Q: Which surface of the target does this nanobody cover?

A: The target is a mycobacterial oxidoreductase, or possibly one domain of it. The binder covers a strand near its N-terminus, the helix that follows, and the loops at that helix's ends.

Q: Here is the target: MIQEVVLTDDRREVAGMLAAKYGNLLTANEILQSPTLLIGTVEQIARQLRANRERYGFTHYTIPQPHVAAFAPVITVLGDLN

And the starting nanobody: QVQLQESGGGLVQPGGSLRLSCAASGSNSSIYAMGWYRQTPGNQRELVATIYSNGNTNYADSLKGRFTISRENAENTVYLQMNSLKPEDTAIYYCKYAYIDRYGLAIDYWGQGTQVTVSS

Here is the predicted structure of the unmutated complex.
């Protein structure tokens, strides 16, 4: 299950904001390494999803409703709207 | 819409100090980042320091120890204390305010920039 999708040109700054949101339970580095936190440009997120498929075998994703519209361009880059 | 008002730049001799300030108005996000970037002609903006809504800070490695970012909790004002200034610190310093909207888009606002000049 995908927990967050954040479109940004500055992955590390956003990771710091999410660390604040999560009450510092995760560091910015841990957030950037999480397979369920999709942070970056459309291209970076698409690359992460391809890598997660290869590493973990993930083939289906549940996207939280608030993020569905922001996620649409990622689907286009992946070339698969299944 | 967030508006940023920067102040505190100017001309200073090597070894001197300056304190930059940036006040953000029109913001209502509880999760945000504020910070300072700097830019010299012909180069990309580079991070100087960031402070997050929970008080966490991040500094460019080369500037740690000389520059300190701080925040006034109630007023969305951040300060950059710059000590032991060197000629290579000469740049335009920009304030940045960033937050994540309810749809997952990171939104950035930039100040107009304030010139810091360190001349021997």
């Amino acid at each position: 299950m995908i927990q967050e999708v954040v479109l940004t040109d500055d992955r590390r700054e956003v990771a710091g904001m999410l660390a604040a949101k999560y009450g510092n339970l995760l560091t910015a580095n841990e957030i950037l390494q999480s397979p369920t936190l999709l942070i970056g440009t459309v291209e970076q997120i698409a690359r992460q999803l391809r890598a997660n498929r290869e590493r973990y075998g993930f083939t289906h994703y549940t996207i939280p409703q608030p993020h569905v519209a922001a996620f649409a361009p990622v689907i286009t880059v992946l070339g698969d709207l299944n | 819409q967030v508006q940023l008002q920067e102040s505190g730049g100017g001309l200073v001799q090597p070894g001197g100090s300056l304190r930059l300030s940036c006040a953000a108005s029109g913001s209502n996000s509880s999760i945000y980042a504020m910070g300072w970037y700097r830019q010299t002609p012909g180069n990309q903006r580079e991070l100087v320091a960031t402070i997050y809504s929970n008080g966490n800070t991040n500094y460019a490695d080369s500037l740690k120890g000389r520059f300190t970012i701080s925040r006034e909790n109630a007023e969305n004002t951040v300060y950059l204390q710059m000590n032991s200034l060197k000629p290579e610190d000469t740049a335009i310093y920009y304030c940045k305010y960033a937050y994540i909207d309810r749809y997952g888009l990171a939104i950035d606002y930039w100040g107009q920039g304030t010139q810091v000049t360190v001349s021997s």

What holds them together?

A: The binder's CDR1 and CDR2 lie against the helix around target Met17, while CDR3 makes backbone hydrogen bonds to Leu7 in the strand. Binder Lys96 forms salt bridges with target Asp10 and Glu13. All structures and outcomes here are computed, so experiments might tell a different story. Numbering is sequential along each chain, without an antibody scheme. Every swap is in the binder, and each round is compared with the template, the best design so far.

Q: The first round makes Leu105→Tyr and Ala106→Val in CDR3. Both old residues contact target Leu7, Ala106 through a backbone hydrogen bond, and Ala106 also touches Thr8. What happens?

A: The pair is predicted to stabilize the complex and becomes the template. Tyr105 spans target Leu7 and Ala70, plausibly burying more nonpolar surface. That may outweigh the losses: Val106 makes only glancing contacts, and binder Ala33 and Tyr37 let go of target Glu13.

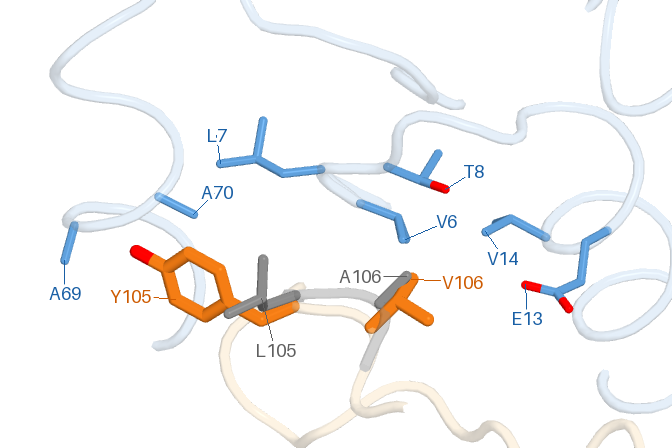
Leu105→Tyr and Ala106→Val near target Leu7, Thr8 and Ala70, with old side chains gray, new ones orange and target residues blue. Dashes in these pictures mark polar contacts in a single prediction; the text goes by what most predictions agree on, which may be fewer bonds.

Q: What about Ala33→Leu in CDR1 and Tyr103→Val in CDR3, which rest against target Met17 and Pro66 respectively?

A: Predicted affinity holds steady, so the template stays. Leu33 adds contact with target Glu13, and the backbone of Val103 hydrogen-bonds to His67, without net benefit.

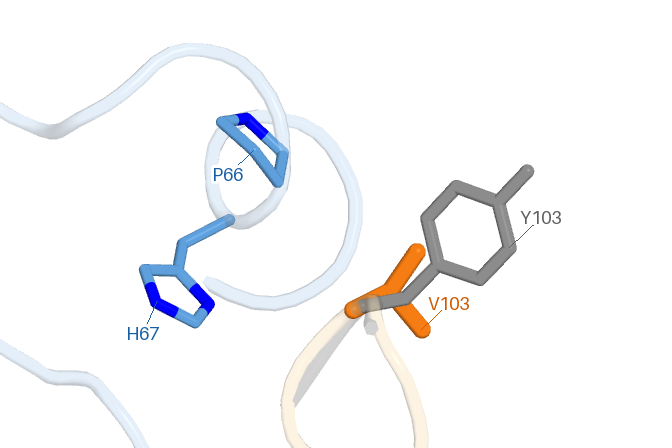
Tyr103→Val beside target Pro66 and His67.

Q: Next come Tyr32→Asn and Asn54→Asp. Tyr32 grazes target Met17, while Asn54, in CDR2, touches Ala20 and hydrogen-bonds to Asn24.

A: These are predicted to be tolerated, without displacing the template. The contacts persist, probably because aspartate matches asparagine's shape and can still accept a hydrogen bond.

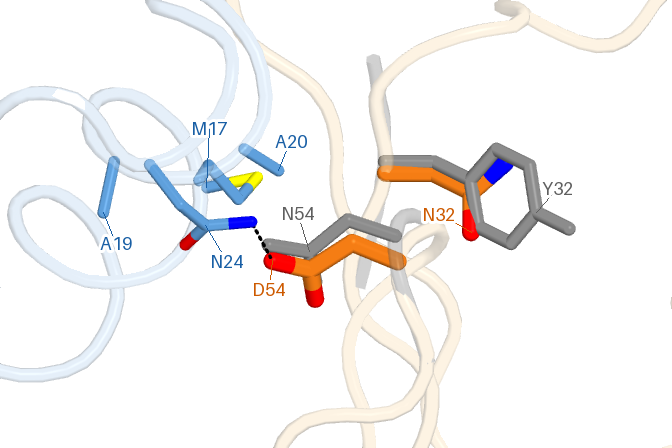
Tyr32→Asn and Asn54→Asp near target Met17, Ala20 and Asn24.

Q: How do Tyr99→Phe and Tyr105→Phe fare in CDR3? Tyr99 brushes target Met17, and Tyr105 covers Leu7 and Ala70.

A: The variant is predicted to bind far more weakly and is dropped. Both rings keep their contacts, although binder Asn56 loses its hydrogen bond to target Asn24. The contacts do not explain why removing the hydroxyls costs so much.

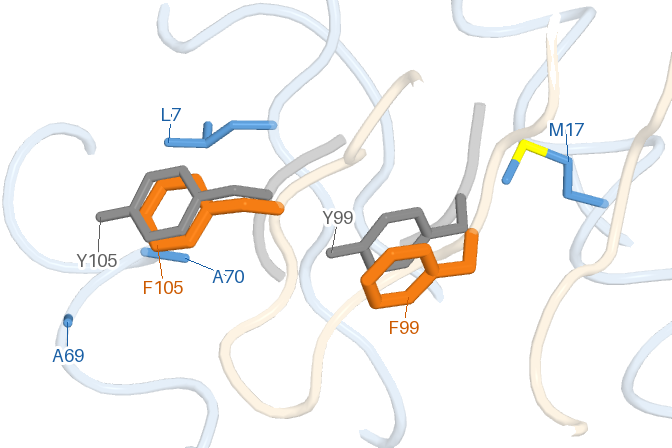
Tyr99→Phe and Tyr105→Phe near target Leu7, Met17 and Ala70.

Q: Now Ile31→Tyr in CDR1 and Asp108→Ser in CDR3. Ile31 lies against target Met17 and Lys21, and Asp108 sits near Glu13.

A: Predicted affinity rises, making this the new template. Tyr31 lies across target Ala20 and Lys21, while Ser108 has no lasting contact. A ring suits lysine's long hydrocarbon stem, and serine removes a likely repulsion between negative charges. Either could account for the gain.

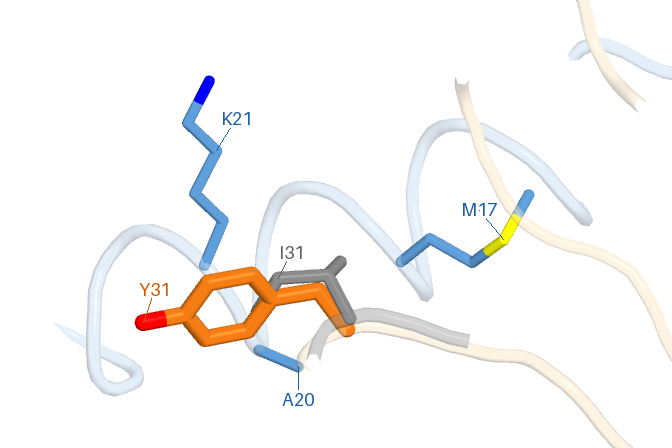
Ile31→Tyr beside target Met17, Ala20 and Lys21.

Q: And Tyr103→Leu with Tyr105→Glu? Here Tyr103 skims target Pro66, His67 and Ala70, while Tyr105 rests on Leu7 and Ala70.

A: This is predicted to destabilize the complex greatly and is set aside. Leu103 still skims that patch, but Glu105 loses contact, and binder Gly104 loses its backbone hydrogen bond to target Leu7. A carboxylate probably suits this nonpolar surface poorly.

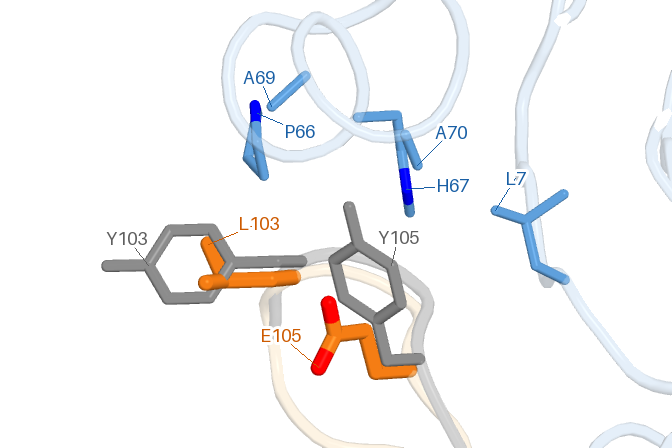
Tyr103→Leu and Tyr105→Glu near target Leu7, Pro66 and Ala70.

Q: What if Asn54→Asp accompanies Tyr99→His? Asn54 meets target Ala20 and Asn24, and Tyr99 grazes Met17.

A: Predicted affinity is essentially unchanged, and the template stands. Asp54 keeps the hydrogen bond, and His99 remains at the fringe, where a smaller ring seems to matter little.

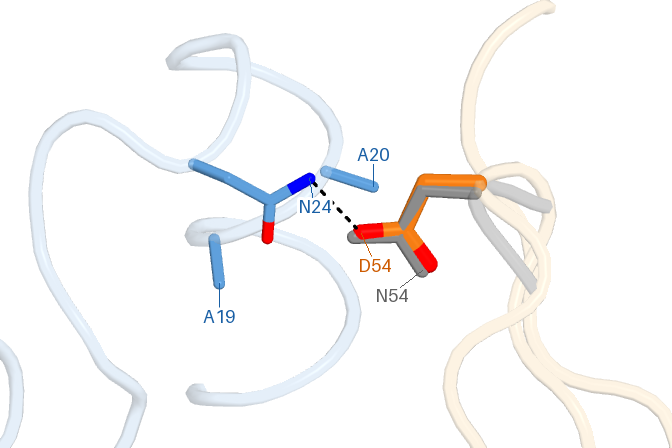
Asn54→Asp beside target Ala19, Ala20 and Asn24.

Q: Another round pairs Asn54→Asp, again by target Ala20 and Asn24, with Gly104→Leu. Gly104, in CDR3, bonds backbone to backbone with Leu7.

A: The pair is predicted to be severely damaging and is discarded. Asp54 keeps its contacts, but Leu104 presses against target His67 and loses the backbone bond. Since Asp54 is tolerated in earlier rounds, leucine is the likely cause, perhaps by crowding the loop against the strand.

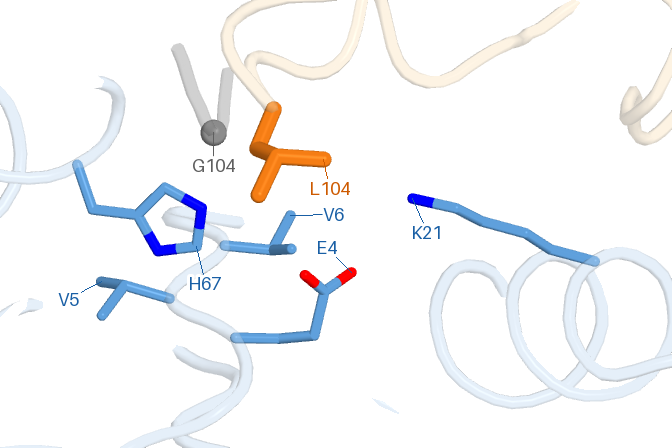
Gly104→Leu near target Val5, Val6 and His67.

Q: Consider Tyr52→Arg, Gly104→Val and Val106→Gln. Tyr52, in CDR2, covers target Glu13, Gly16 and Met17; Gly104 bonds to Leu7; Val106 lightly touches strand and helix.

A: Predicted affinity falls sharply, so the template remains. The variant cannot be placed reliably, leaving its contacts unknown. Crowding at binder position 104 is plausible, but any of the swaps could contribute.

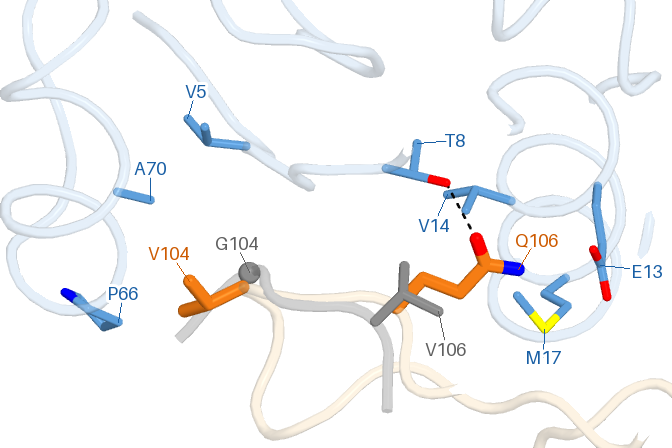
Gly104→Val and Val106→Gln near target Val5, Thr8 and Val14.

Q: What follows from Ala33→Tyr, Asn54→Leu and Ile100→Phe? Ala33 touches target Met17, Asn54 meets Ala20 and Asn24, and Ile100, in CDR3, nestles among Val6, Met17 and Leu18.

A: The trio is predicted to bind much more weakly and is not kept. Binder Tyr33 and Tyr52 gain hydrogen bonds to target Glu13, but Leu54 cannot maintain the one to Asn24. Phe100 keeps the same neighbours, though it may fit them poorly. No single cause is isolated.

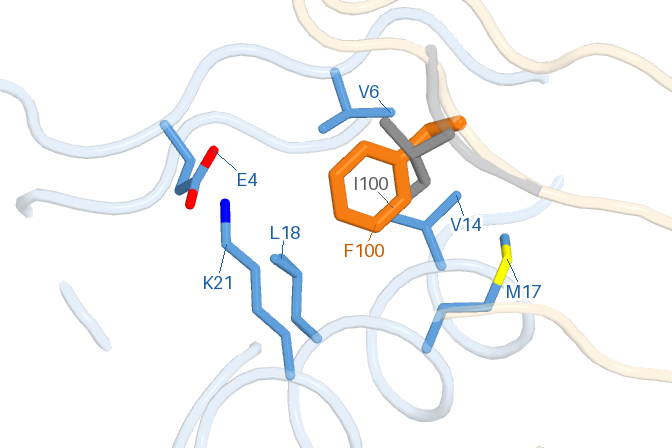
Ile100→Phe among target Val6, Met17 and Leu18.

Q: Then Ala33→Ser, Ile100→Asn and Tyr103→Ser? Ala33 touches target Met17, Ile100 contacts Val6, Met17 and Leu18, and Tyr103 skims the Pro66 patch.

A: They are predicted to destabilize the complex, leaving the template in place. Ser33 trades target Met17 for a hydrogen bond to Glu13, Asn100 retains only Val6, and Ser103 stays peripheral. The new bond probably cannot repay the lost hydrophobic packing.

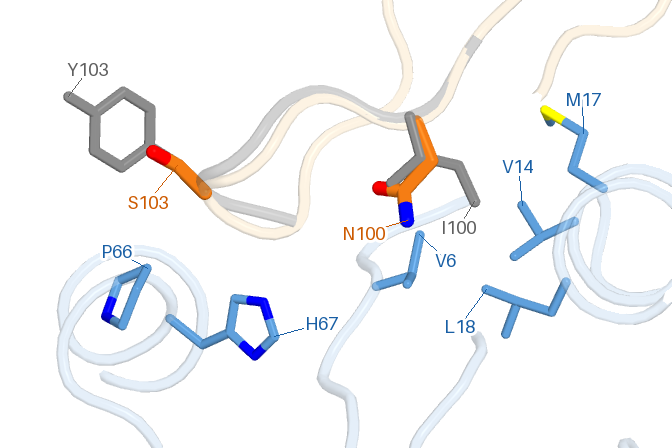
Ile100→Asn and Tyr103→Ser near target Val6, Met17, Leu18 and Pro66.

Q: Take Tyr31→Pro, Ser53→Asp and Ile100→Leu. Tyr31 lies on target Ala20 and Lys21, Ser53 in CDR2 grazes Ala20, and Ile100 sits among Val6, Met17 and Leu18.

A: The set is predicted to be highly damaging and goes no further. No dependable binding arrangement emerges. Proline may distort CDR1, or leucine's different branching may fit poorly, but these remain guesses.

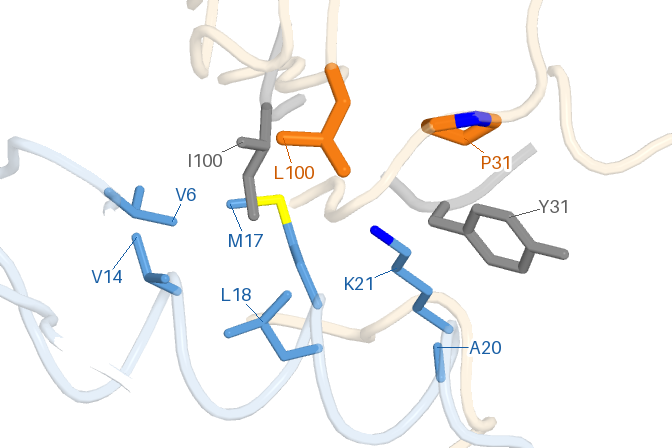
Tyr31→Pro and Ile100→Leu, overlaid on the template's pose, near target Val6, Leu18, Ala20 and Lys21.

Q: How about Asn56→His in CDR2 and Tyr99→Lys? Asn56 hydrogen-bonds to target Asn24 in this template, and Tyr99 brushes Met17.

A: Both together are predicted to be tolerated, and the template is retained. His56 loses contact, while Lys99 stays marginal. Binder Tyr31 and Ala98 settle against target Met17, and Asn54 against Asn24, perhaps compensating.

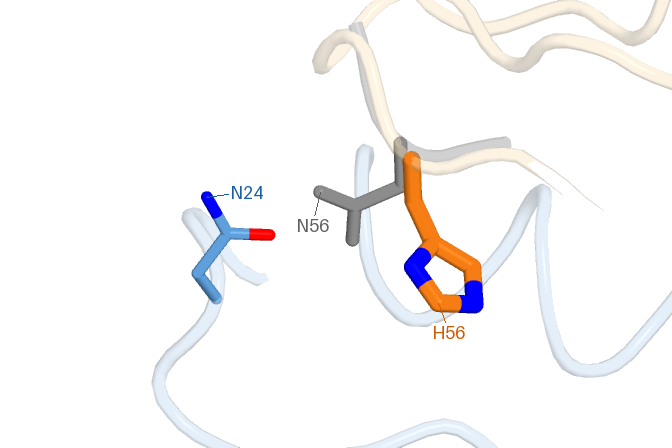
Asn56→His beside target Asn24.

Q: Next are Tyr31→Glu, Tyr103→Phe and Tyr105→Asn. These tyrosines respectively cover target Ala20 and Lys21, graze the Pro66 patch, and span Leu7 and Ala70.

A: Predicted affinity falls, and the swaps are left behind. Glu31 touches only target Lys21, with no salt bridge despite the opposite charges. Phe103 remains peripheral, and Asn105 loses contact. Reduced coverage at binder positions 31 and 105 is the likely cost.

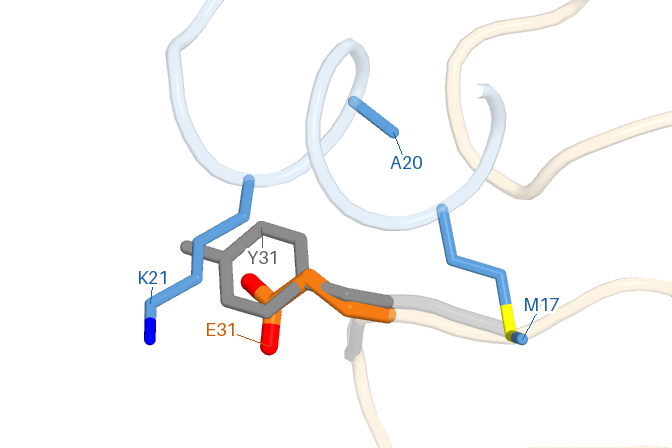
Tyr31→Glu near target Met17, Ala20 and Lys21.

Q: What of Tyr31→Leu and Gly104→Gln, starting from Tyr31 on target Ala20 and Lys21, and Gly104 bonded to Leu7?

A: This variant is predicted to bind far more weakly and is not adopted. Leu31 contacts target Met17 and Lys21. Gln104 keeps the Leu7 bond and adds others to His67 and the Val5 backbone, while binder Val106 also bonds to Leu7. However, binder Ile100 loses target Leu18, and Tyr105 loses Ala70. Accommodating a side chain at 104 may shift the loop at the expense of its packing.

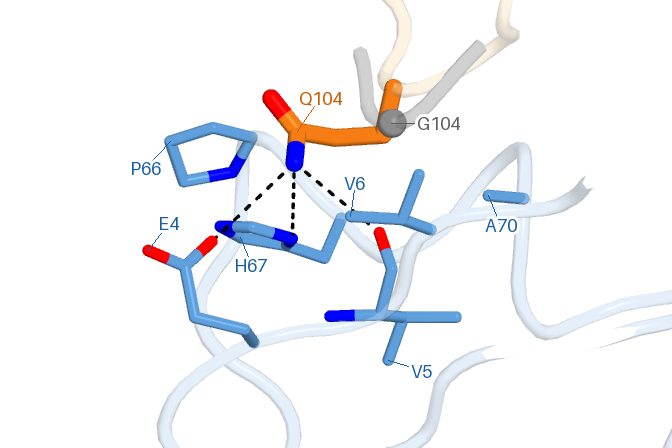
Gly104→Gln near target Val5, Val6 and His67.

Q: And Ile100→Arg with Gly104→Phe? Ile100 contacts target Val6, Met17 and Leu18, and Gly104 pairs with the Leu7 backbone.

A: Predicted affinity falls steeply, so the template stays. The binder's position becomes too uncertain to assign contacts. A charge among nonpolar residues and a ring in glycine's place are both plausible causes.

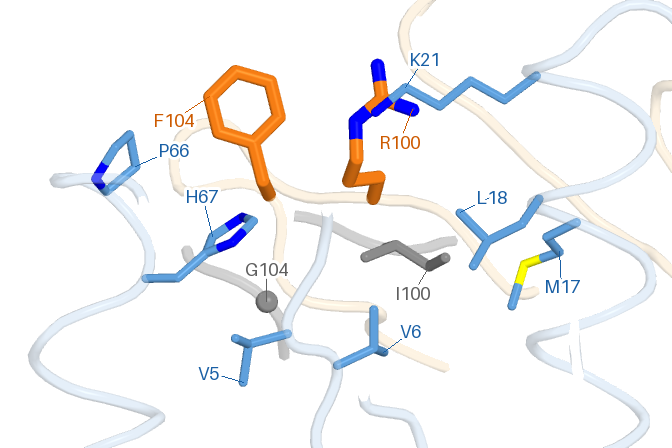
Ile100→Arg and Gly104→Phe, overlaid on the template's pose, near target Val6, Met17, Leu18 and His67.

Q: Now Asn28→Ile in CDR1, with Tyr99→His and Arg102→Tyr in CDR3. Asn28 has no regular contact, Tyr99 grazes target Met17, and Arg102 skims Pro66 and His67.

A: The combination is predicted to be advantageous and becomes the template. Tyr102 rests against target Pro66, and its backbone hydrogen-bonds to His67, while Ile28 and His99 gain no contacts. Aromatic rings pack well against proline, making Tyr102 the likeliest contributor, though it is not tested alone.

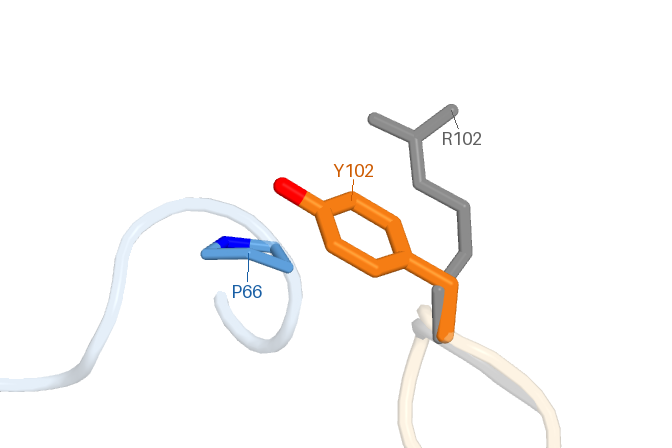
Arg102→Tyr beside target Pro66.

Q: What about Tyr52→Asp, Ala98→Arg and Tyr103→Phe? Tyr52 covers target Glu13, Gly16 and Met17; Ala98, in CDR3, brushes Glu13 and Met17; Tyr103 now rests on Pro66.

A: These are predicted to destabilize the complex and are not carried forward. Arg98 forms salt bridges with target Asp9 and Glu13, and Phe103 keeps Pro66. But Asp52 merely grazes target Gly16, binder Lys96 loses its bridge to Glu13, and binder Ala33 shifts from Met17 to Glu13. The new charge pairs apparently cannot offset those losses.

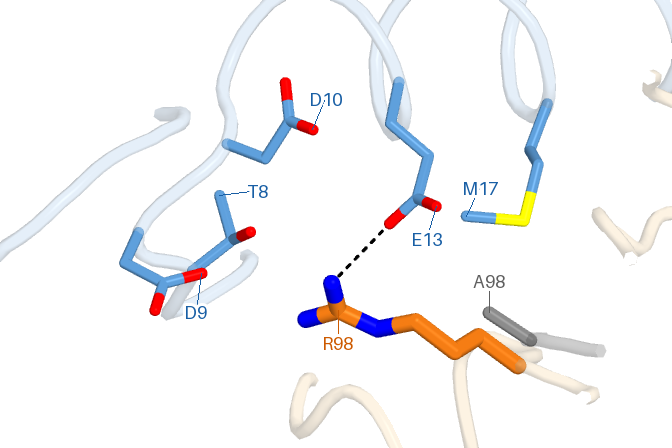
Ala98→Arg near target Asp9, Glu13 and Met17.

Q: Which design comes out best overall?

A: The one carrying Asn28→Ile, Ile31→Tyr, Tyr99→His, Arg102→Tyr, Leu105→Tyr, Ala106→Val and Asp108→Ser. It is predicted to bind far more tightly than the start, with a confidently modelled interface.

Its sequence is: QVQLQESGGGLVQPGGSLRLSCAASGSISSYYAMGWYRQTPGNQRELVATIYSNGNTNYADSLKGRFTISRENAENTVYLQMNSLKPEDTAIYYCKYAHIDYYGYVISYWGQGTQVTVSS

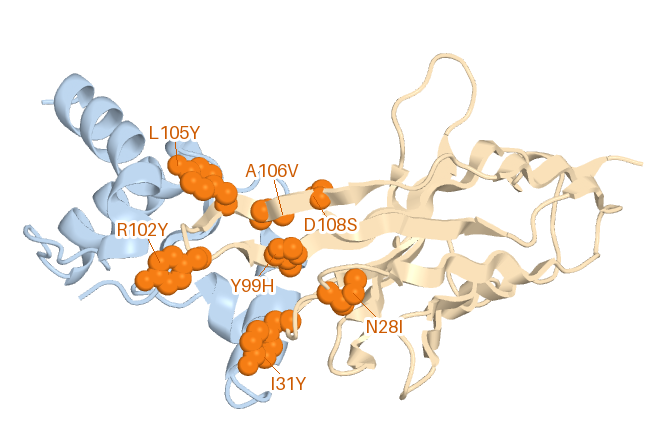
The whole final complex, with the target pale blue, the binder pale orange and side chains that differ from the start as orange spheres.

Q: So what does this target want from a binder?

A: The predictions favor broad side chains over its nonpolar patches: binder Tyr31 on target Ala20 and Lys21, Tyr52 on Gly16 and Met17, Tyr102 on Pro66, and Tyr105 on Leu7 and Ala70. They also favor Ile100 among target Val6, Met17 and Leu18, and Gly104 paired with the Leu7 backbone. Binder Lys96 supplies a positive charge for target Glu13, and asparagine or aspartate at 54 can hydrogen-bond to target Asn24. Binder positions 99 and 103 look more permissive.

Since the swaps come in groups, individual effects remain inferences. With that caution, the predictions favor avoiding any side chain at 104, replacements for Ile100 or Tyr105, and a negative charge at 108 near target Glu13. Above all, they favor preserving close packing over trading it for extra hydrogen bonds or salt bridges.